# Redesigning a nanobody against an alpha-L-iduronidase-like protein

The target is an alpha-L-iduronidase-like protein from Clupeocephala.

Target sequence: MDLCQSHLMAQTLKAALPVPSVLLVHVCAQSKEVPDQVNGVRFITITKGQVLIIWKDHCIGTKCIKTYEVEFSKDETAFQRINQRETIFTYYTYSPESLEVSGYYRVRAVDYWGRNGEYSVTEKYSENW

Starting nanobody (the binder), numbered sequentially along the chain: QVQLVESGGGVVQAGGSLRLSCAASGSISNSILLAWYRQAPGNVRRLVAAIIGGGTLKNYEDSVRGRFTISRDNAENTVSLQMNSLKPEDTAIYYCNVVSYSWGDNETYESWGQGTQVTVSS

Backbone model:
């Protein structure tokens, strides 16, 4: 079982302590690296104008994520943030009042220190109606 | 992830009622989408009713609003569709759909039933 099930704030892990340093510790602080690039963006059509966006963020490379940022663009010229609330799981339901959901999506992780991972590969969603 | 089995379909006269049931092989309490879709001959599968986000937010196709009611029973791991005032145009194969999120592996799983036929005769 991966430690990713637990997104806990953690004590500073002292890397210079070889024994008891093998004790299981949930570490969510002192990361020197920004969040990993998320991948695997894909879609489940719910209905016209409503889509479920899904991505992957494997815990081995995952930092303490505060939110994922999900962005949409009709034509890839300007992306806009579409999730206004914190999104801590790797899915987002998009249901704009305009019903315009066909276009391009990308996602990145943001950690508790405000550092951004790279955006995912941009993926296109096209409604079939 | 879960296996889904629909029941309750059949033949009914216009104006009648049917209740469809969808039994899941596992918990549906963490679902992000519980839905019924239908597919009439020669048509694409389309949403009939959904419960979104695991809450009471329900979405209905316009033609069934007021006649159909989707409900969930987390204790029995079932999703139901009460269909009243049935019309011949409601004739279709009805499919149960569950989308779950597993926070253990951060994966989203989609499951579909095999479908149950509803036939509304005039």
């Amino acid at each position: 079982m991966d430690l990713c099930q637990s997104h806990l704030m953690a004590q500073t892990l002292k890397a210079a302590l070889p024994v008891p340093s093998v004790l299981l510790v949930h570490v969510c602080a002192q990361s020197k690296e920004v969040p990993d690039q998320v991948n695997g963006v894909r879609f489940i059509t719910i209905t016209k104008g409503q889509v479920l966006i899904i991505w992957k963020d494997h815990c081995i490379g995952t930092k303490c994520i505060k939110t994922y940022e999900v962005e949409f663009s009709k034509d890839e010229t300007a992306f806009q943030r579409i999730n206004q609330r914190e999104t801590i799981f790797t899915y987002y339901t998009y249901s704009p009042e305009s019903l315009e959901v066909s276009g391009y999506y990308r996602v990145r992780a943001v950690d508790y220190w405000g550092r951004n991972g790279e955006y995912s590969v941009t993926e296109k969603y096209s409604e079939n109606w | 992830q879960v296996q889904l089995v629909e029941s309750g379909g059949g033949v009914v006269q216009a104006g009648g009622s049917l209740r469809l049931s969808c039994a899941a092989s596992g918990s549906i309490s963490n679902s992000i989408l519980l839905a019924w879709y239908r597919q009439a001959p020669g048509n694409v599968r389309r949403l009939v009713a959904a419960i979104i986000g695991g809450g009471t937010l329900k979405n209905y196709e316009d033609s069934v609003r007021g006649r159909f009611t989707i409900s969930r029973d987390n204790a029995e791991n079932t999703v139901s569709l009460q269909m009243n005032s049935l019309k011949p145009e409601d004739t279709a194969i009805y499919y149960c759909n569950v989308v779950s999120y597993s926070w253990g592996d951060n994966e989203t799983y989609e499951s579909w039933g095999q479908g149950t036929q509803v036939t509304v005769s005039s």

Both the structures and the binding outcomes described here are computed predictions; nothing has been measured in a laboratory.

## I32L, Y101L and G104A

This candidate combines I32L in CDR1 with Y101L and G104A in CDR3. It is far less likely to bind, by the model, so the parent is unchanged. In the parent, Ile32 rests against the target's Leu52 and Tyr91, Tyr101 covers Phe89, Thr90 and Tyr91, and Gly104 only grazes Met1 and Gln5. The new placement is too uncertain to read contacts from. One possible reason is that leucine at 101 gives up tyrosine's aromatic ring and hydroxyl, but the three replacements can't be separated.

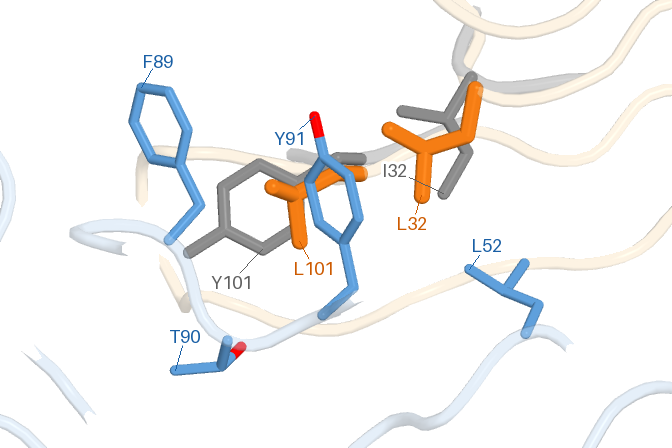
Old side chains are gray, new ones orange and target residues blue: I32L and Y101L, laid onto the parent's pose, near Leu52, Phe89, Thr90 and Tyr91. Here and below, any dashes link polar atoms that lie close in one sampled model; only those that persist from model to model count as bonds in the text.

## N59Q, G104A and N106Q

Here N59Q in CDR2 joins G104A and N106Q in CDR3. Predicted binding is about the same, and the parent is kept. Gln59 keeps the hydrogen bond that Asn59 makes to the target's Gln50. At 106, the hydrogen bond to Thr90 comes from the binder's backbone, and it survives as well. Ala104 loses the glycine's slight touch on Met1 and Gln5. Asparagine and glutamine share the same amide group, which probably explains why so little changes.

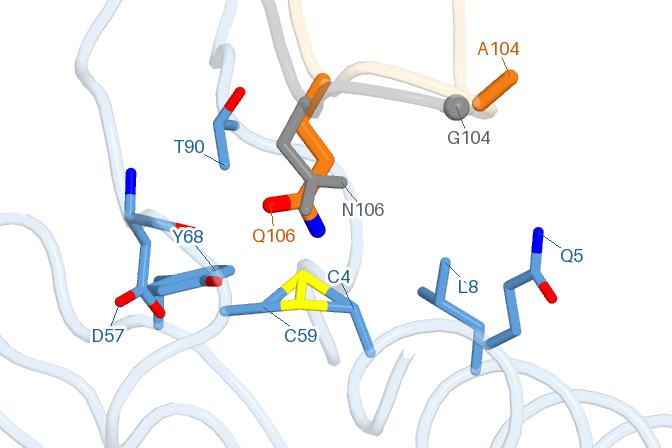
N106Q and G104A, with target residues including Gln5, Asp57 and Thr90.

## G104A and E107Q

Both replacements, G104A and E107Q, are in CDR3. The candidate ranks far lower in predicted binding, and the parent stays. Gln107 still lies against the target's Lys56, as Glu107 does, but it is neutral where glutamate is negative. The neighboring Asn106 also loses its backbone hydrogen bond to Thr90. Since G104A also appears in the near-neutral candidate above, suspicion falls on E107Q, and the lost charge opposite a lysine is a plausible reason. The pair is not separated, though.

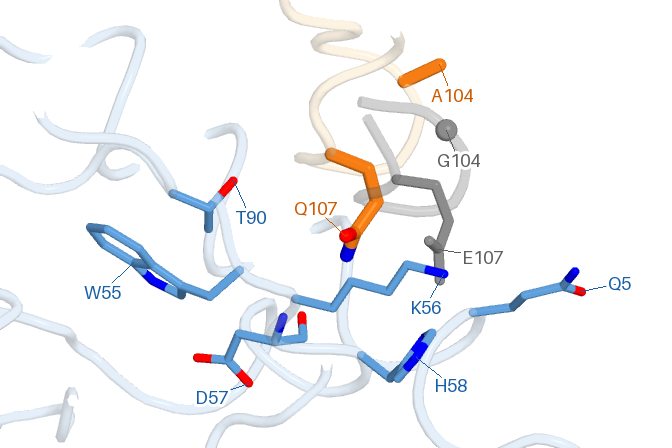
E107Q and G104A, with target residues including Lys56, Asp57 and Thr90.

## L33I and G104W

L33I changes CDR1 and G104W changes CDR3. The candidate is predicted to bind better and becomes the new parent. Ile33 rests on the target's Ile46 just as Leu33 did, so one greasy side chain stands in for another. The more visible change is at 104, where glycine has no side chain and grazed only Met1 and Gln5, while Trp104 lies against Met9. The added hydrophobic surface may help, although the gain belongs to the pair.

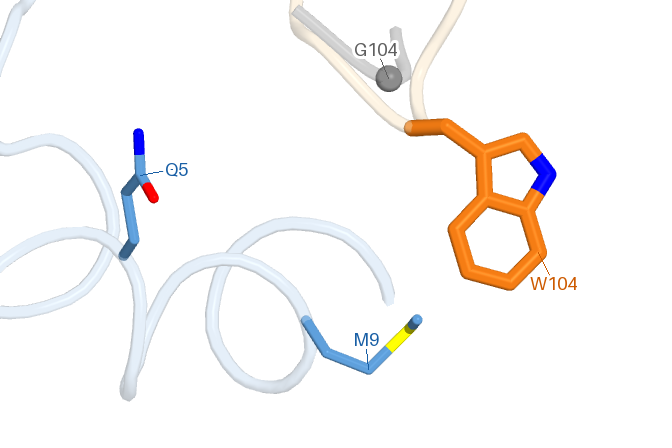
G104W, with the target's Gln5 and Met9.

## I32R and E110Y

This candidate carries I32R in CDR1 and E110Y in CDR3. Its predicted affinity decreases sharply, and the parent remains. Ile32 sits against Leu52 and Tyr91 of the target, and Glu110 lies along Ile44. Neither new side chain can be placed reliably, so there are no new contacts to compare. Putting a charged arginine where isoleucine meets a hydrophobic patch is a likely problem, but E110Y may contribute too.

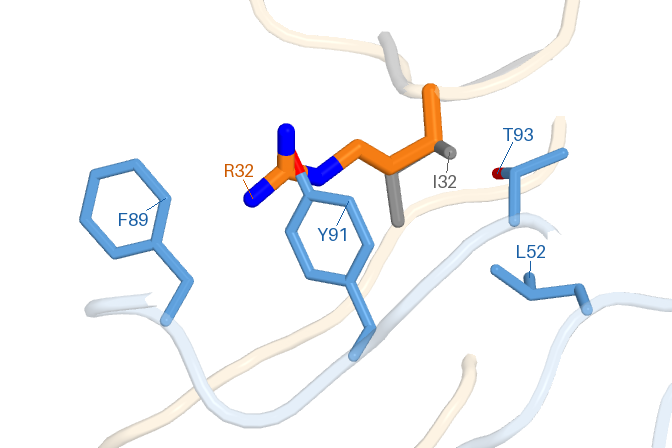
I32R, laid onto the parent's pose, near the target's Leu52, Phe89, Tyr91 and Thr93.

## G55L and T108V

G55L is in CDR2 and T108V is in CDR3. By the model this candidate is more likely to bind, and it replaces the parent. Position 55 has no lasting contact with the target before or after. Val108 keeps what Thr108 had: a hydrogen bond from its backbone to Arg42, and packing against Ile54. Valine is close to threonine in size but lacks the hydroxyl, which may suit a neighbor like Ile54 better. The contacts don't show what G55L adds.

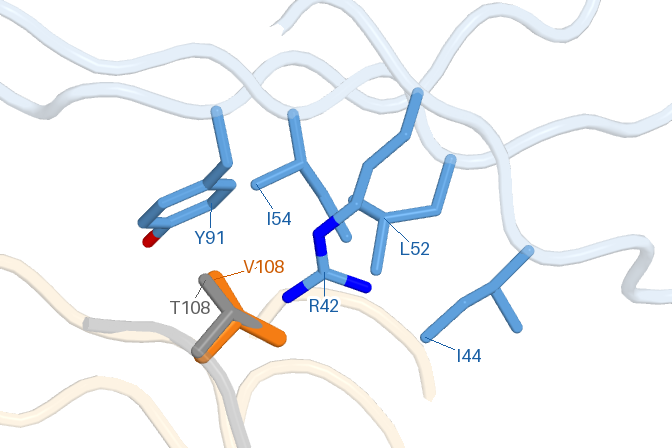
T108V, with target residues including Arg42, Leu52 and Ile54.

## G54D, W103Y and Y109S

G54D in CDR2 comes with W103Y and Y109S in CDR3. Predicted binding is stronger, and this candidate becomes the parent. Neither 54 nor 109 holds a steady contact with the target in either version. Trp103 had none in this parent either, whereas Tyr103 settles against Phe89. That new aromatic contact may be part of the gain, but the other two replacements could matter in ways the contacts don't reveal.

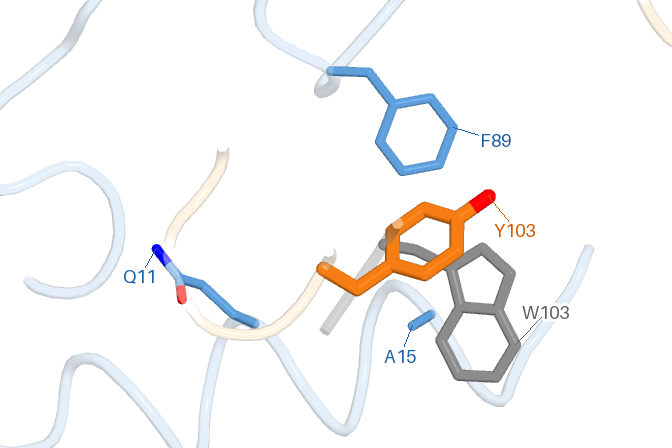
W103Y, with the target's Gln11, Ala15 and Phe89.

## I32F, Y101S and W104N

I32F in CDR1 is combined with Y101S and W104N in CDR3. The candidate is predicted to bind much worse, so the parent holds. In that parent, Ile32 touches Leu52 and Tyr91. Tyr101 packs against Phe89 and Tyr91, and its side chain hydrogen-bonds to both the backbone and the side chain of Thr90. Trp104 brushes Gln11 and Thr12. The new pose is not dependable. Serine is too small to replace tyrosine's ring, a plausible but unisolated cause.

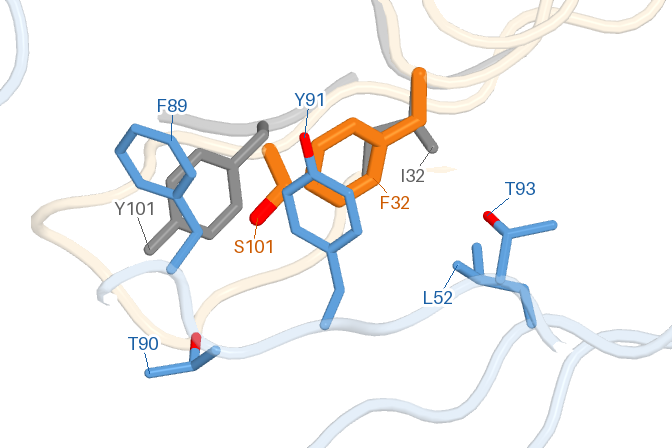
I32F and Y101S, laid onto the parent's pose, with target residues including Leu52, Phe89, Thr90 and Tyr91.

## V99I and Y101P

Both V99I and Y101P fall in CDR3. Predicted affinity drops by a wide margin, and the parent is retained. Ile99 sits more firmly on the target's Ile44 and Leu52 than Val99 does. Pro101, however, only skims Tyr91, losing Phe89 and both hydrogen bonds to Thr90. Nearby, Asn106 trades its backbone bond to Thr90 for a side-chain bond to the backbone of Asp57, and Glu110 leaves Ile44. Proline has neither an aromatic ring nor a hydroxyl, which probably costs more than Ile99 returns.

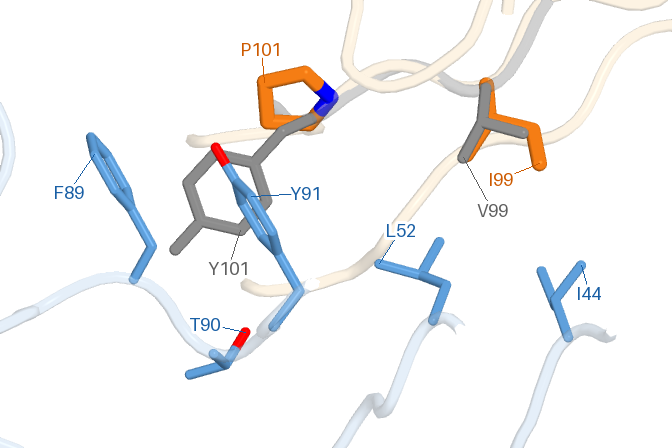
Y101P and V99I, with the target's Ile44, Leu52, Phe89, Thr90 and Tyr91.

## I32F and I52Y

I32F sits in CDR1 and I52Y in CDR2. This candidate ranks far lower for predicted binding, leaving the parent in place. Phe32 still meets Leu52 and Tyr91. Tyr52 still covers the target's Ile46 and even adds a side-chain hydrogen bond to its backbone. Yet the whole pose shifts, and three framework contacts vanish: Tyr37 with the backbone of Ile46, Arg46 with Trp129, and Leu47 with Thr47. The larger aromatic side chains may push the binder out of place.

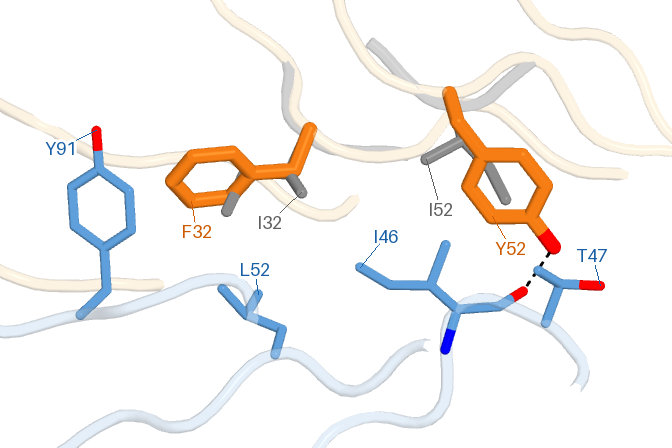
I32F and I52Y, with the old binder laid onto the new pose, near the target's Ile46, Thr47, Leu52 and Tyr91.

## V99I, Y101L and E110Q

These three replacements, V99I, Y101L and E110Q, are all in CDR3. The candidate is far less likely to bind, by the model, and the parent carries on. Ile99 again gains contact with Ile44 and Leu52. Leu101 keeps Tyr91 and lies on Thr90, but loses Phe89 and the hydrogen bonds to Thr90. Gln110 makes only light contact with Ile44. Tyr103 also lets go of Phe89, and Asn106 loses its backbone bond to Thr90. Leucine's inability to hydrogen-bond through its side chain is one likely cost.

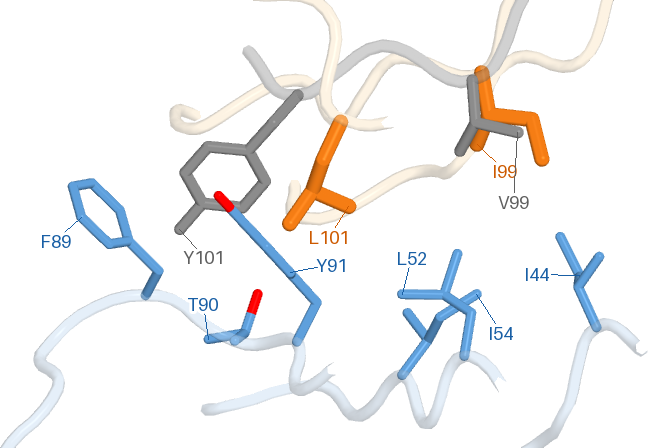
Y101L and V99I, with target residues including Ile44, Leu52, Phe89 and Thr90.

## I32M and N59E

I32M is in CDR1 and N59E in CDR2. Predicted binding is much weaker, so the parent stands. This is hard to read from the contacts: Met32 still reaches Leu52 and Tyr91, and Glu59 still hydrogen-bonds to Gln50. The only listed loss is Asn106's packing against Ile60. Glu59 does add a negative charge, but the contacts don't show that this is the cause.

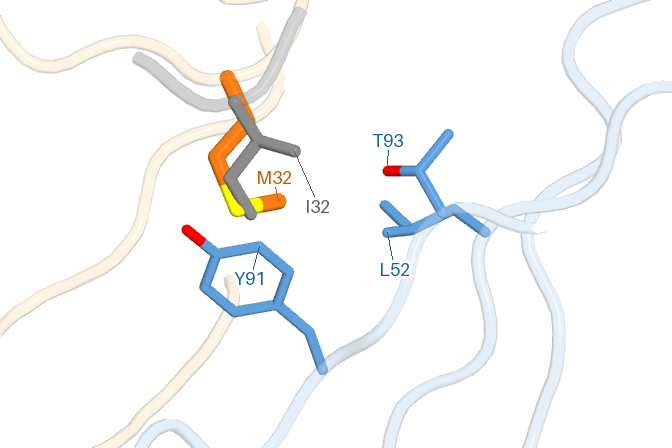
I32M, with the target's Leu52, Tyr91 and Thr93.

## I52K and Y101W

I52K changes CDR2 and Y101W changes CDR3. The predicted result is far worse binding, and the parent is not replaced. Lys52 leaves the target's Ile46 and merely touches Thr93. Trp101 keeps Phe89, Tyr91 and one hydrogen bond to Thr90's side chain, but loses the one to its backbone. The pose shifts, and Val108 now reaches Tyr91. A charged lysine is a poor match for Ile46, which may explain part of the drop.

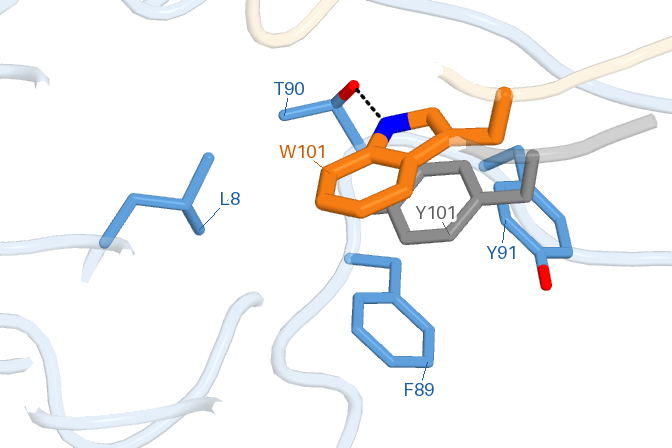
Y101W, with the target's Leu8, Phe89, Thr90 and Tyr91.

## I52L, N59Y and V99P

I52L and N59Y are in CDR2, and V99P is in CDR3. The candidate ranks far below the parent in predicted binding, and the parent is kept. The binder adopts a different pose: Leu52 grazes Arg42 instead of covering Ile46, Tyr59 swaps the hydrogen bond to Gln50 for packing on the target's Leu52, and Pro99 contacts Ile44 and forms backbone hydrogen bonds to Thr45. With everything moved, no single replacement can be blamed.

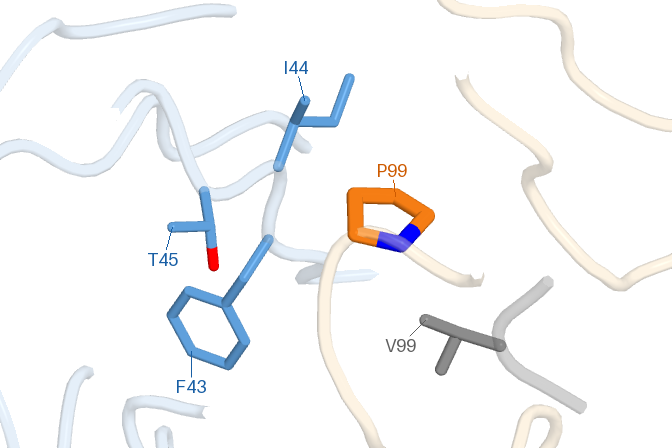
V99P, with the old binder laid onto the new pose, near the target's Phe43, Ile44 and Thr45.

## D105G and V108L

D105G and V108L are both in CDR3. Predicted affinity falls heavily, and the parent stays. Asp105 only brushed Gln11, and Gly105 has no steady contact. Leu108 still packs on Ile54 but loses the backbone hydrogen bond to Arg42. The pose shifts, Tyr103 leaves Phe89, and Asn106 loses its backbone bond to Thr90. Leucine is bulkier than valine and may not fit as closely, though D105G could also disturb the loop.

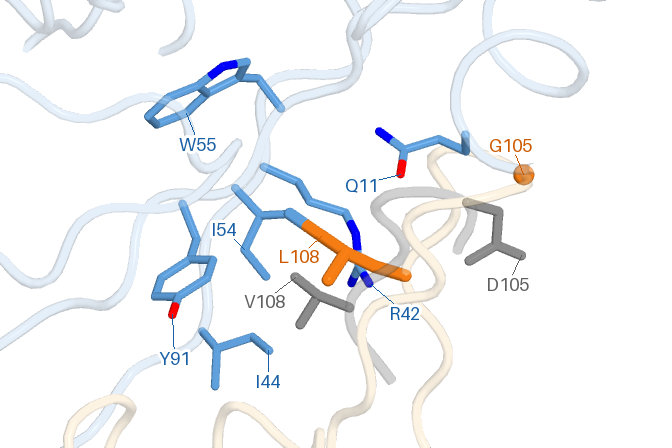
V108L and D105G, with target residues including Gln11, Arg42, Ile44 and Ile54.

## I32S, I52N and D105L

I32S in CDR1, I52N in CDR2 and D105L in CDR3 make up this candidate. It is predicted to bind far worse, and the parent is unchanged. Ile32 had covered Leu52 and Tyr91, Ile52 had covered Ile46, and Asp105 had lightly touched Gln11. None of the new side chains has a trustworthy position. Two greasy side chains facing hydrophobic residues become polar, a likely reason for the fall.

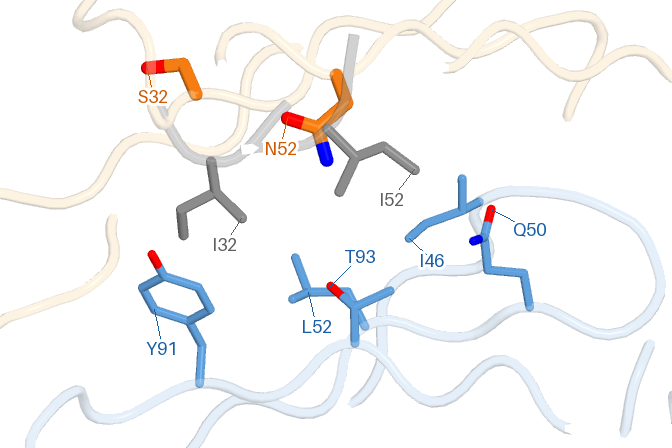
I32S and I52N, with target residues including Ile46, Leu52 and Tyr91.

## The overall best design

The best design is the parent that came from G54D, W103Y and Y109S, which also carries L33I, G104W, G55L and T108V. It is predicted to bind far better than the starting nanobody.

Final nanobody sequence: QVQLVESGGGVVQAGGSLRLSCAASGSISNSIILAWYRQAPGNVRRLVAAIIGDLTLKNYEDSVRGRFTISRDNAENTVSLQMNSLKPEDTAIYYCNVVSYSYWDNEVSESWGQGTQVTVSS

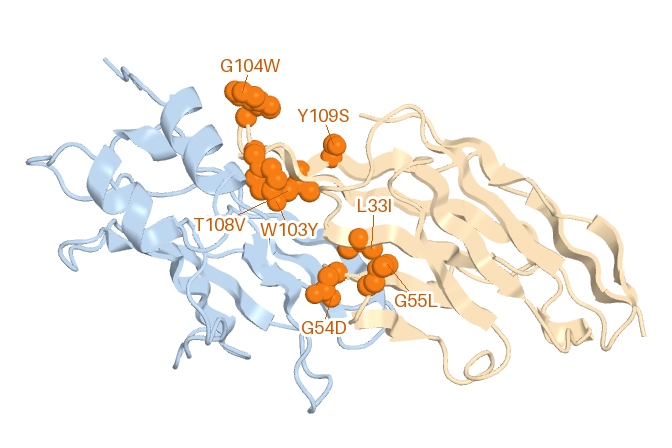
The whole final complex, with the target pale blue, the binder pale orange and the side chains that differ from the start shown as orange spheres.

## What this target wants from a binder

The predictions favor a greasy CDR1 and CDR2 surface against the target's hydrophobic strands. Ile32 faces Leu52 and Tyr91, Ile33 faces Ile46 and Leu52, and Ile52 faces Ile46. Every candidate that replaces Ile32 or Ile52 does far worse, even with other hydrophobic side chains, but always alongside other replacements. Keeping both isoleucines is the safer choice, and charged or polar substitutes have little to recommend them.

In CDR3, Tyr101 looks central because it combines an aromatic ring with hydrogen bonds to Thr90. Leucine, serine, proline and tryptophan all appear there only in much weaker candidates, again never alone. Tyrosine at 103, against Phe89, and valine at 108, beside Ile54, both arrive in improved designs. A negative charge at 107 suits Lys56, where the final model shows a salt bridge.

Position 59 wants a side chain that can hydrogen-bond to Gln50. Asparagine works and glutamine seems tolerated, while glutamate keeps the bond yet appears in a far weaker candidate. Asn106 matters largely through its backbone bond to Thr90, so replacements that disturb the loop are best avoided. More contact at one position is no guarantee: isoleucine at 99 gains contact both times, but its candidates still fall far behind.